How can a small protein grip a surface where oily leucine, methionine and tryptophan side chains sit among charged ones? It must cover the nonpolar groups without stranding the charges. That is the problem posed by the RQC P-site tRNA stabilizing factor from Aquificota.

The target sequence is: MRLDKFLKISRLLKRRTLAAQACKLRAVKVNGLEARASKQVKEGDTLELDMASVYLKVKVERVPQGPVRRKDAHTLYSLLEERKKDWREESWE

The starting minibinder, 77 residues long, is: EESSSSEEDEKLERQLQQAVLLYLYLNDNDDDEGSREALREVERRIRRLIRRVEERGLAQYERFREPIDLFEDAVSD

Predicted complex (target, then binder):
């Protein structure tokens, strides 16, 4: 499954276009390496989302064949790390 | 002391990427007045960062052009 599709169906990001944009902005890593939106995601992969408002690190638990119900989206991954960021306090210079 | 131009370019690249990413994320949340205020603040910041990228002659490099293009697409109606 493509990385951008996985990010959307897992509800780690709301929209597939946002997921693709995050990849273009090098905010997403697969197993420690920056990844393109087309990268194939596999069970056991570690994903890092370095978003301006939050950092997430997750382990891919399963890759479904198609769409999943919203209530089941959290079963696709396990949360390894989460750090909230205060972008208003970050240096912008 | 002065950092090398490479280190300053990398910092500017990350600032731009993070600012554009924040803009895209906030723009995807269409809920309240707080989000609109935040969008205007981030937009002003991005335009300042773009100016710095252009002043440094960096706008032709892919790592800078991609975030700039994504931002400009997002603000166009």
């Amino acid at each position: 499954m493509r990385l951008d599709k996985f990010l959307k169906i897992s509800r780690l990001l709301k929209r597939r276009t946002l997921a693709a944009q995050a990849c273009k902005l090098r905010a997403v890593k697969v197993n420690g390496l920056e990844a393109r939106a087309s990268k194939q995601v596999k069970e056991g992969d570690t994903l890092e989302l370095d978003m301006a408002s939050v950092y997430l690190k997750v382990k891919v638990e399963r890759v479904p064949q198609g769409p999943v119900r919203r209530k089941d989206a959290h079963t696709l991954y396990s949360l390894l790390e989460e750090r909230k960021k205060d972008w208003r306090e970050e240096s912008w210079e | 002391e002065e950092s090398s131009s490479s280190e300053e370019d990398e910092k500017l690249e990350r600032q731009l990427q993070q600012a554009v990413l924040l803009y895209l994320y906030l723009n995807d949340n269409d809920d309240d007045e707080g989000s609109r205020e935040a969008l205007r603040e981030v937009e002003r910041r991005i335009r300042r960062l773009i100016r710095r990228v252009e002043e440094r002659g960096l706008a032709q490099y892919e790592r800078f052009r991609e975030p700039i293009d994504l931002f400009e697409d997002a603000v166009s109606d």

Every structure and binding effect here is inferred by computation, not observed. Each round modifies the incumbent, the best design so far.

Suppose the starting design acquires R to Q at position 52: which way does binding move? Probably nowhere. The binder's R52, in helix 2, only grazes target W92 and E93, and glutamine makes no steady contact, so there seems little to lose. The starting design remains the incumbent.

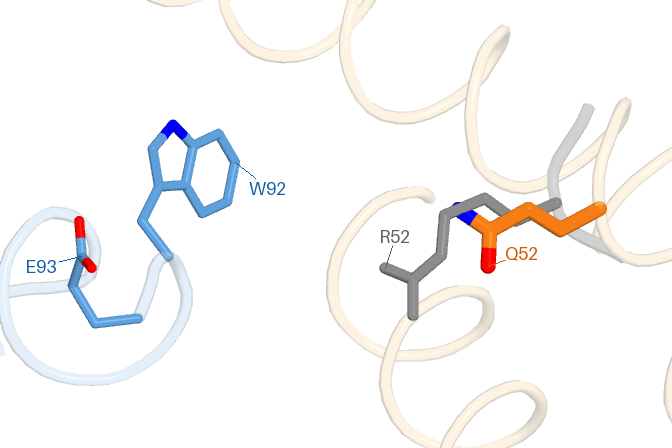
R to Q at position 52 beside target W92 and E93, with the old side chain gray, the new one orange and target residues blue. Each close-up shows one of several predicted models, with close polar atoms joined by dashes; the text goes by what most predictions agree on, which may be fewer bonds.

Is E to D at position 41 a neutral change? Yes, by prediction. This helix 2 glutamate hardly reaches target W87, and the shorter aspartate keeps no lasting contact. We keep the glutamate.

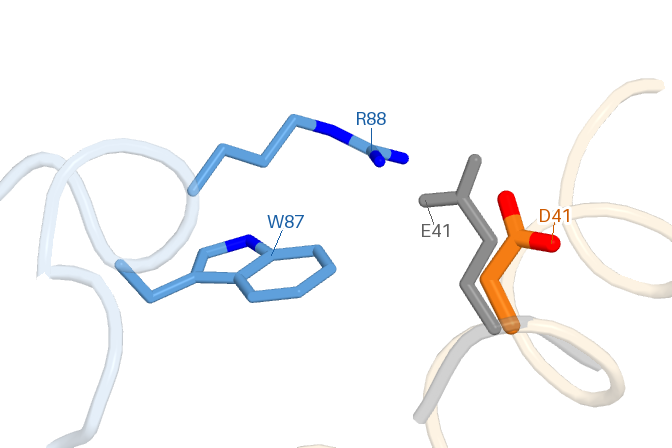
E to D at position 41, with target W87 and R88.

Frankly, is L to V at position 21 bad news? No, predicted binding rises. In helix 1, leucine rests against target A22, L25 and M51; valine keeps the last two and trades A22 for A27. Binder Y25, D28 and E41 also gain contacts with target M51, K14 and W87, respectively. The smaller side chain may let its neighbours settle closer. This design becomes the incumbent.

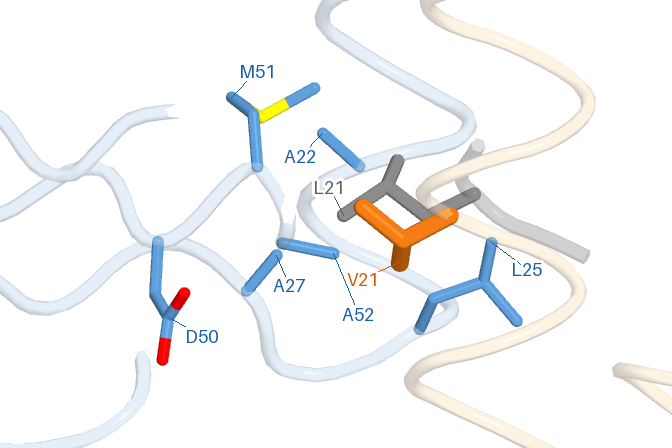
L to V at position 21, with target A22, L25, A27 and M51.

If we introduce Q to I at position 17, should the binder improve? No, expect no meaningful change. Glutamine in helix 1 skims target L25 and R26, whereas isoleucine packs against L25. But binder V20 loses its own contact with that leucine, perhaps cancelling the gain. The incumbent stays.

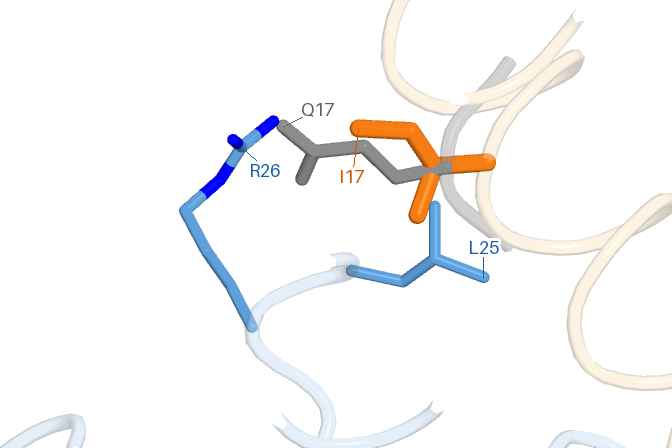
Q to I at position 17, with target L25 and R26.

Does a variant with K to H at position 11 retain, exceed or fall short of the incumbent's binding? It is predicted to retain it. The helix 1 lysine only brushes target E93, and histidine finds no steady partner. Contacts around target W92 reshuffle without evident benefit, and lysine stays.

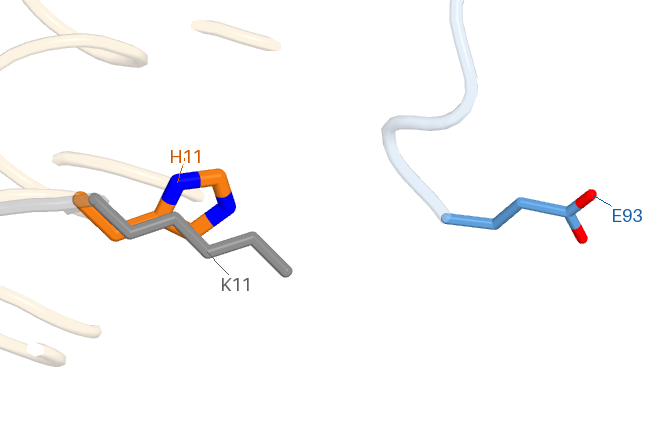
K to H at position 11, with target E93.

With R to I at position 45, which way does binding go? Downward, most likely. This helix 2 arginine lies against target W92 and E93 and hydrogen bonds to the W92 backbone. Isoleucine holds none of these contacts, the binder shifts, and its E13 loses a salt bridge to target R26. In this incumbent, the arginine seems to help fix the pose, and we keep it.

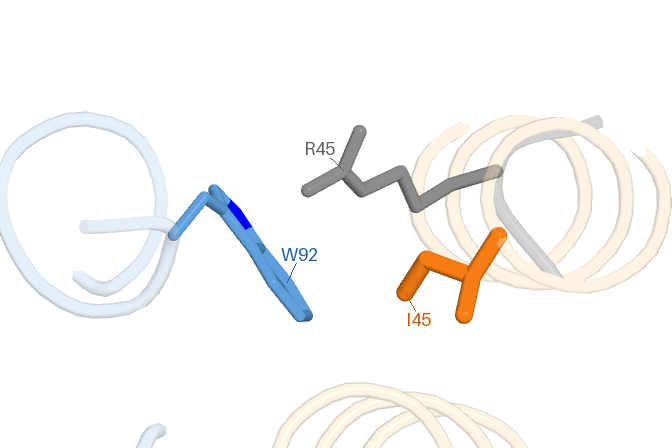
R to I at position 45 near target W92, with the old binder laid onto the new pose.

Is D to E at position 28 neutral for binding? Yes, the model suggests so. Both acids, in helix 1, form a salt bridge with target R15 and touch L18, though glutamate gives up K14. The charge pairing apparently tolerates either length. Aspartate remains.

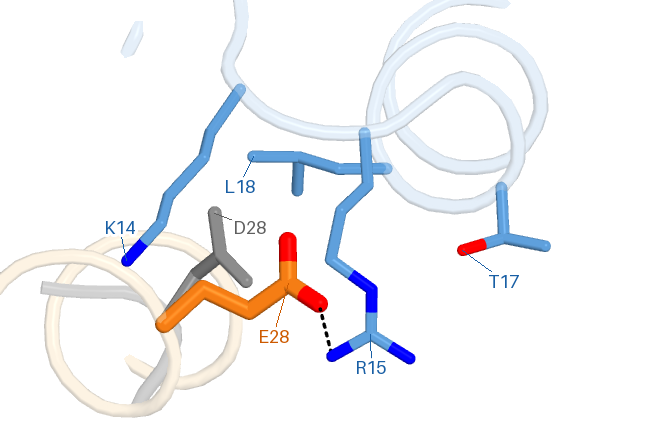
D to E at position 28, with target K14, R15 and L18.

Does V to M at position 42 spell trouble? Yes, predicted binding suffers. Both side chains reach target W87 from helix 2, but with methionine the pose moves, separating binder E13 from target R26 and binder V20 from target L25. The longer chain may need more room than there is. We keep valine.

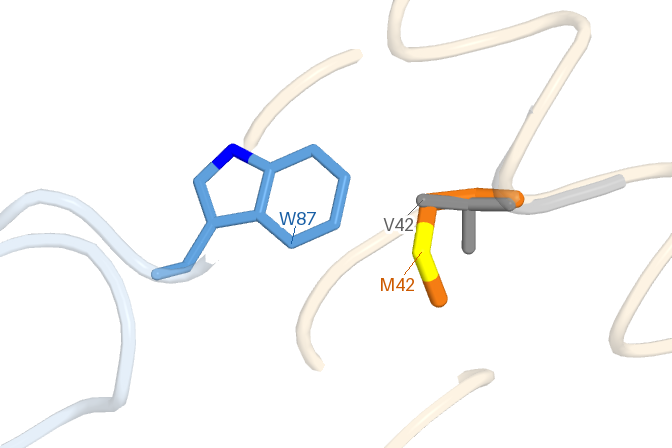
V to M at position 42 near target W87, with the old binder laid onto the new pose.

Should Y to R at position 25 improve the binder? No, expect much the same binding. The helix 1 tyrosine covers target M51 and V54. Arginine keeps M51 and exchanges V54 for a hydrogen bond to S53, seemingly an even trade. Tyrosine stays.

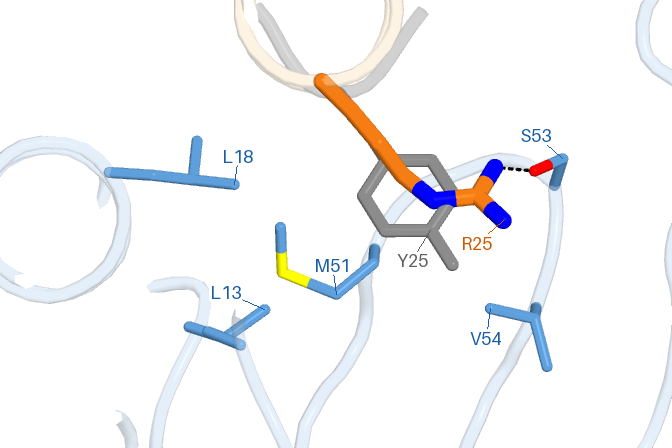
Y to R at position 25, with target M51, S53 and V54.

Does Q to R at position 18 match, exceed or fall short of the incumbent? It exceeds it in predicted binding. Glutamine in helix 1 scarcely meets target D50 and A52, while the longer, positive arginine forms salt bridges with both D50 and E90. Pairing with two acids plausibly outweighs repulsion from nearby target K85. This is our new incumbent.

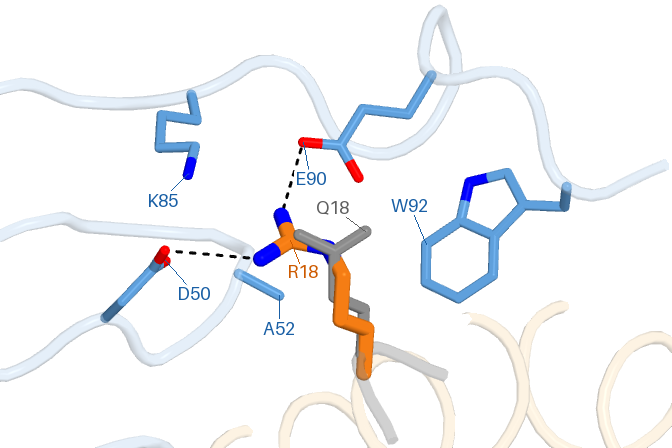
Q to R at position 18, with target D50, K85 and E90.

Imagine the incumbent acquires V to F at position 20: where does binding go? Sharply downward, most likely. Both residues pack against target L25 from helix 1, but with phenylalanine present, binder L70 in helix 3 loses that same leucine. The ring may crowd a shared space, although these contacts hardly explain so large a fall. Valine stays.

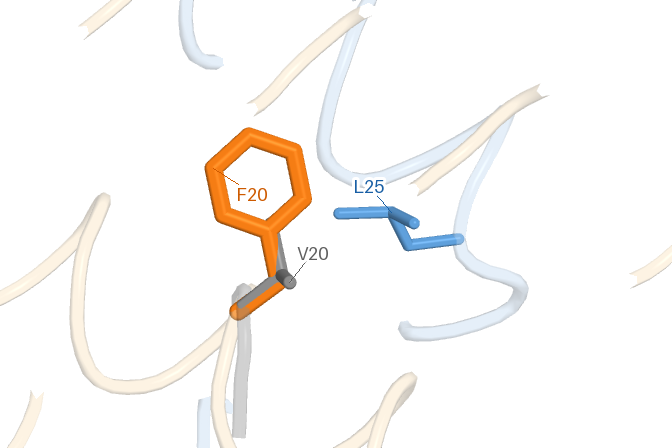
V to F at position 20, with target L25.

Are K to R at position 11, V to I at position 20 and R to I at position 45 neutral together? No, they are predicted to be highly detrimental. None of the new side chains holds a steady contact, so position 20 lets go of target L25, and position 45 of W87 and W92. The pose shifts, and binder R18 parts from target D50. We cannot blame any one replacement, and none is kept.

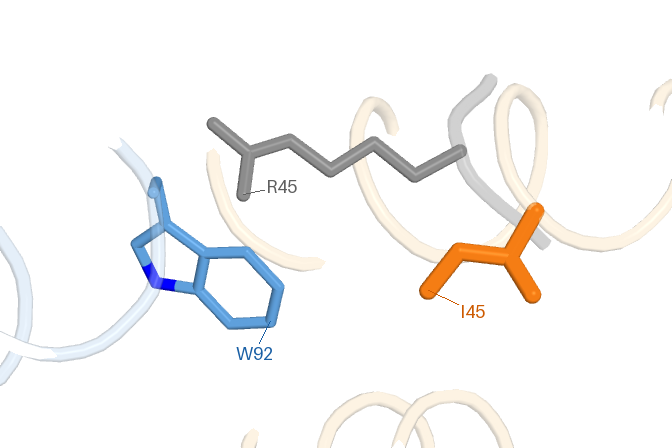
R to I at position 45 near target W92, with the old binder laid onto the new pose.

Is R to Q at position 52 bad news for the present incumbent? No, the prediction is neutral. Arginine now hydrogen bonds to the backbone of target E93, and glutamine makes no steady contact. That bond appears to be worth little, and the incumbent stands.

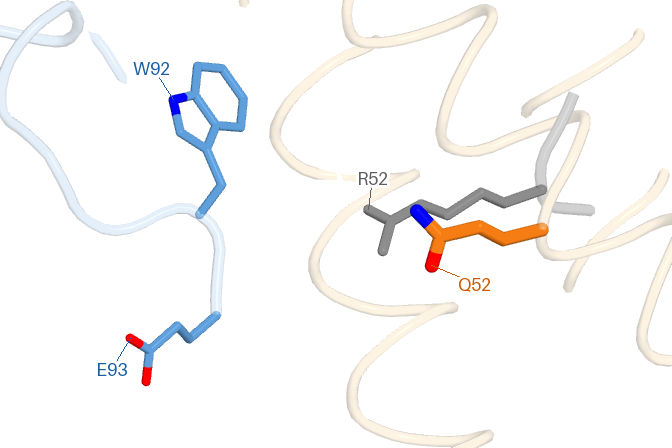
R to Q at position 52, with target W92 and E93.

If we combine R to M at position 18, E to D at position 41 and L to A at position 70, should the binder improve? No, expect a steep decline. Methionine gives up the salt bridges to target D50 and E90, touching L25 and W92 in a shifted pose. Aspartate keeps the salt bridge that binder E41 now makes with target R88, but loses W87. Alanine abandons target K24 and L25. Lost charge pairing and lost packing could both contribute, and we discard the set.

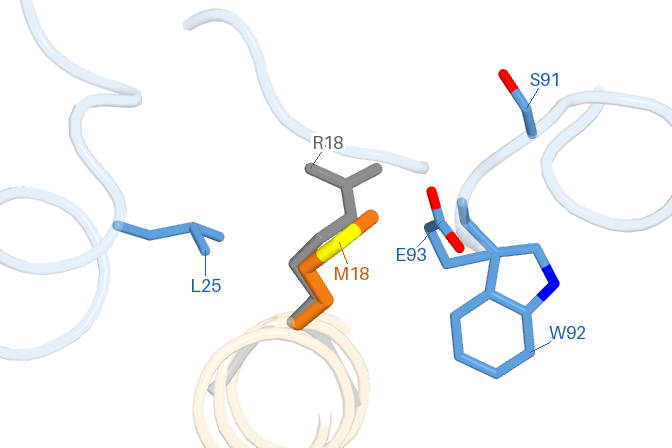
R to M at position 18, with target L25 and W92 and the old binder laid onto the new pose.

With R to G at position 14, L to N at position 22 and R to Q at position 45, does the binder retain, exceed or fall short of the incumbent's binding? It is predicted to fall far short. No reliable pose emerges, so we can describe only the old contacts. Binder R14 has no steady partner, L22 nestles among target A52, S53, W87 and W92, and R45 touches both tryptophans. Polar asparagine may suit that oily spot poorly, and glycine may weaken helix 1, but the effects cannot be separated. The incumbent stays.

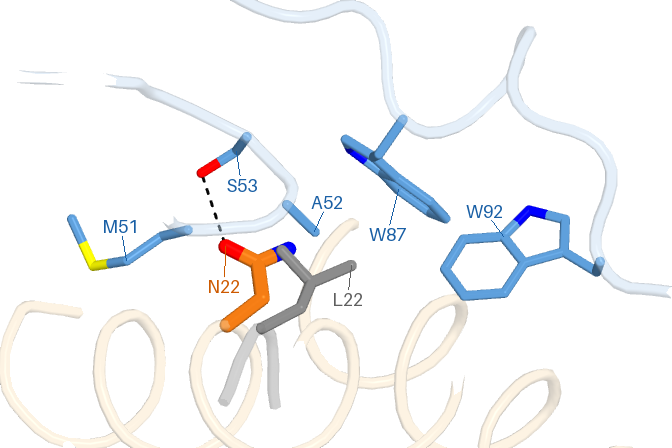
L to N at position 22, with target A52, S53, W87 and W92.

Which way does A to V at position 38 move binding? Probably nowhere. Either side chain touches target W87 from helix 2, and with valine, binder E41 loses its salt bridge to target R88. The extra bulk brings no evident advantage, so alanine stays.

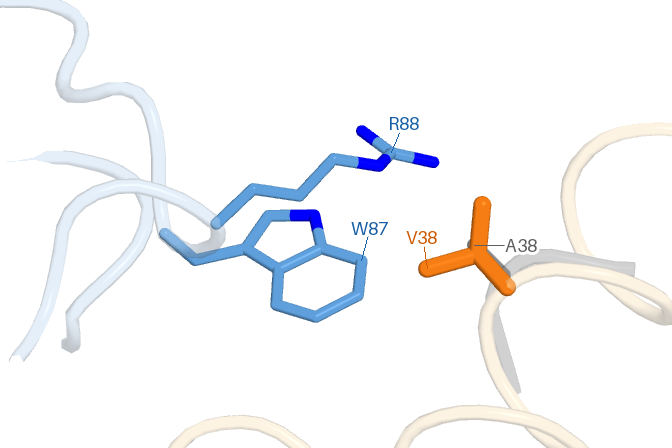
A to V at position 38, with target W87 and R88.

Is the combination of Q to R at position 17, S to G at position 35 and R to I at position 45 neutral? No, it is predicted to be beneficial. Binder R17 packs against target L25 and R26, despite sharing the latter's charge. Loop position 35 has no steady contact before or after. Isoleucine 45 loses target W87 but holds W92, while binder Q15 gains a hydrogen bond to the backbone of target S91. The same isoleucine hurt on its own in an earlier incumbent, so its effect probably depends on context. No single replacement earns the credit, and all three enter the incumbent.

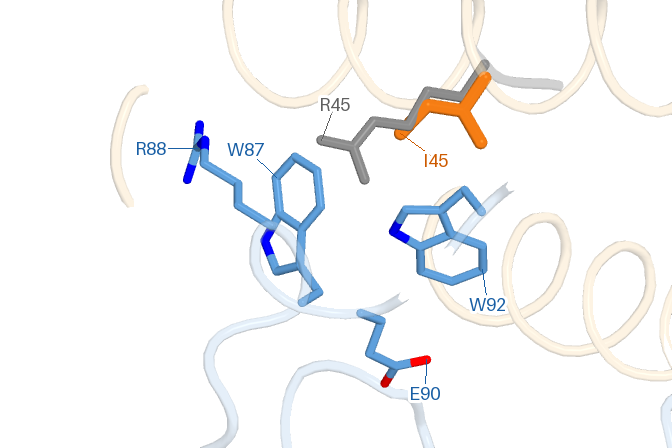
R to I at position 45, with target W87 and W92.

Would Q to F at position 15, R to Y at position 17 and D to E at position 30 be bad news? No, predicted binding holds level. In helix 1, phenylalanine packs against target W92 and E93 but forfeits glutamine's hydrogen bonds to the S91 and E93 backbone. Tyrosine keeps target L25 and R26, replacing the like-charge encounter with a hydrogen bond. Loop position 30 has no steady contact either way. Gains and losses may balance, and the incumbent stays.

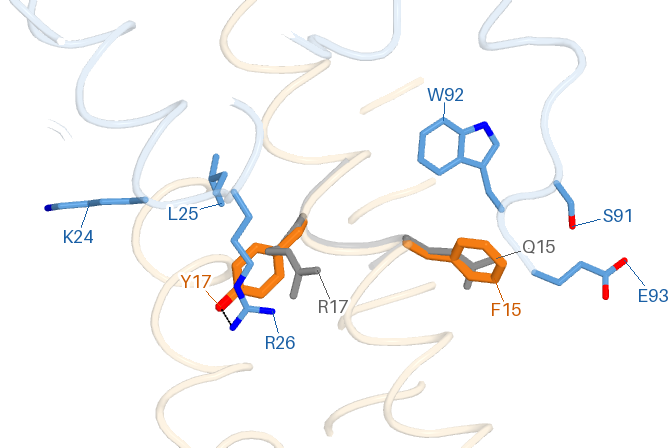
Q to F at position 15 and R to Y at position 17, with target L25, R26, S91, W92 and E93.

The best design overall therefore carries R17, R18, V21, G35 and I45. It has a confidently modelled interface and is predicted to bind far better than the starting design.

Its sequence is: EESSSSEEDEKLERQLRRAVVLYLYLNDNDDDEGGREALREVERIIRRLIRRVEERGLAQYERFREPIDLFEDAVSD

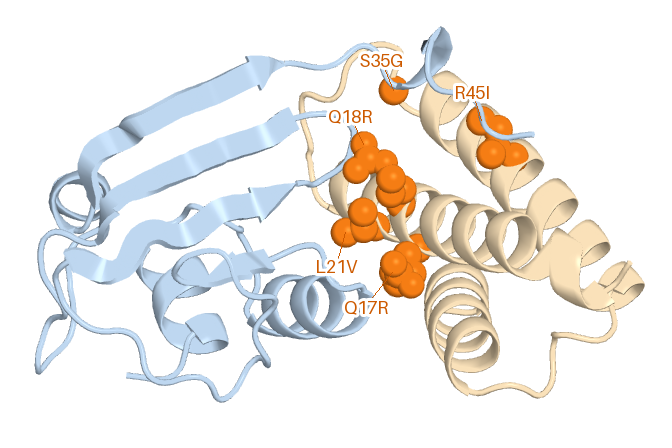
The final complex, with the target pale blue, the binder pale orange and side chains that differ from the start as orange spheres.

So what does this target want from a binder? The predictions favor compact nonpolar side chains on helix 1, with valines at positions 20 and 21 against target L25, and arginine at position 18 reaching target D50 and E90. They are consistent with keeping binder L22 against target A52 and W87, and binder L70 against target K24 and L25, though neither is tested alone. Position 28 accepts either acid opposite target R15, and position 25 accepts tyrosine or arginine over target M51.

On helix 2, the predictions favor valine at position 42 against target W87, and at position 45 a side chain that stays on target W92: arginine, or isoleucine in the right company. They argue against extra bulk at positions 20, 21 and 42, and show little return from the replacements tried at fringe positions 11 and 52.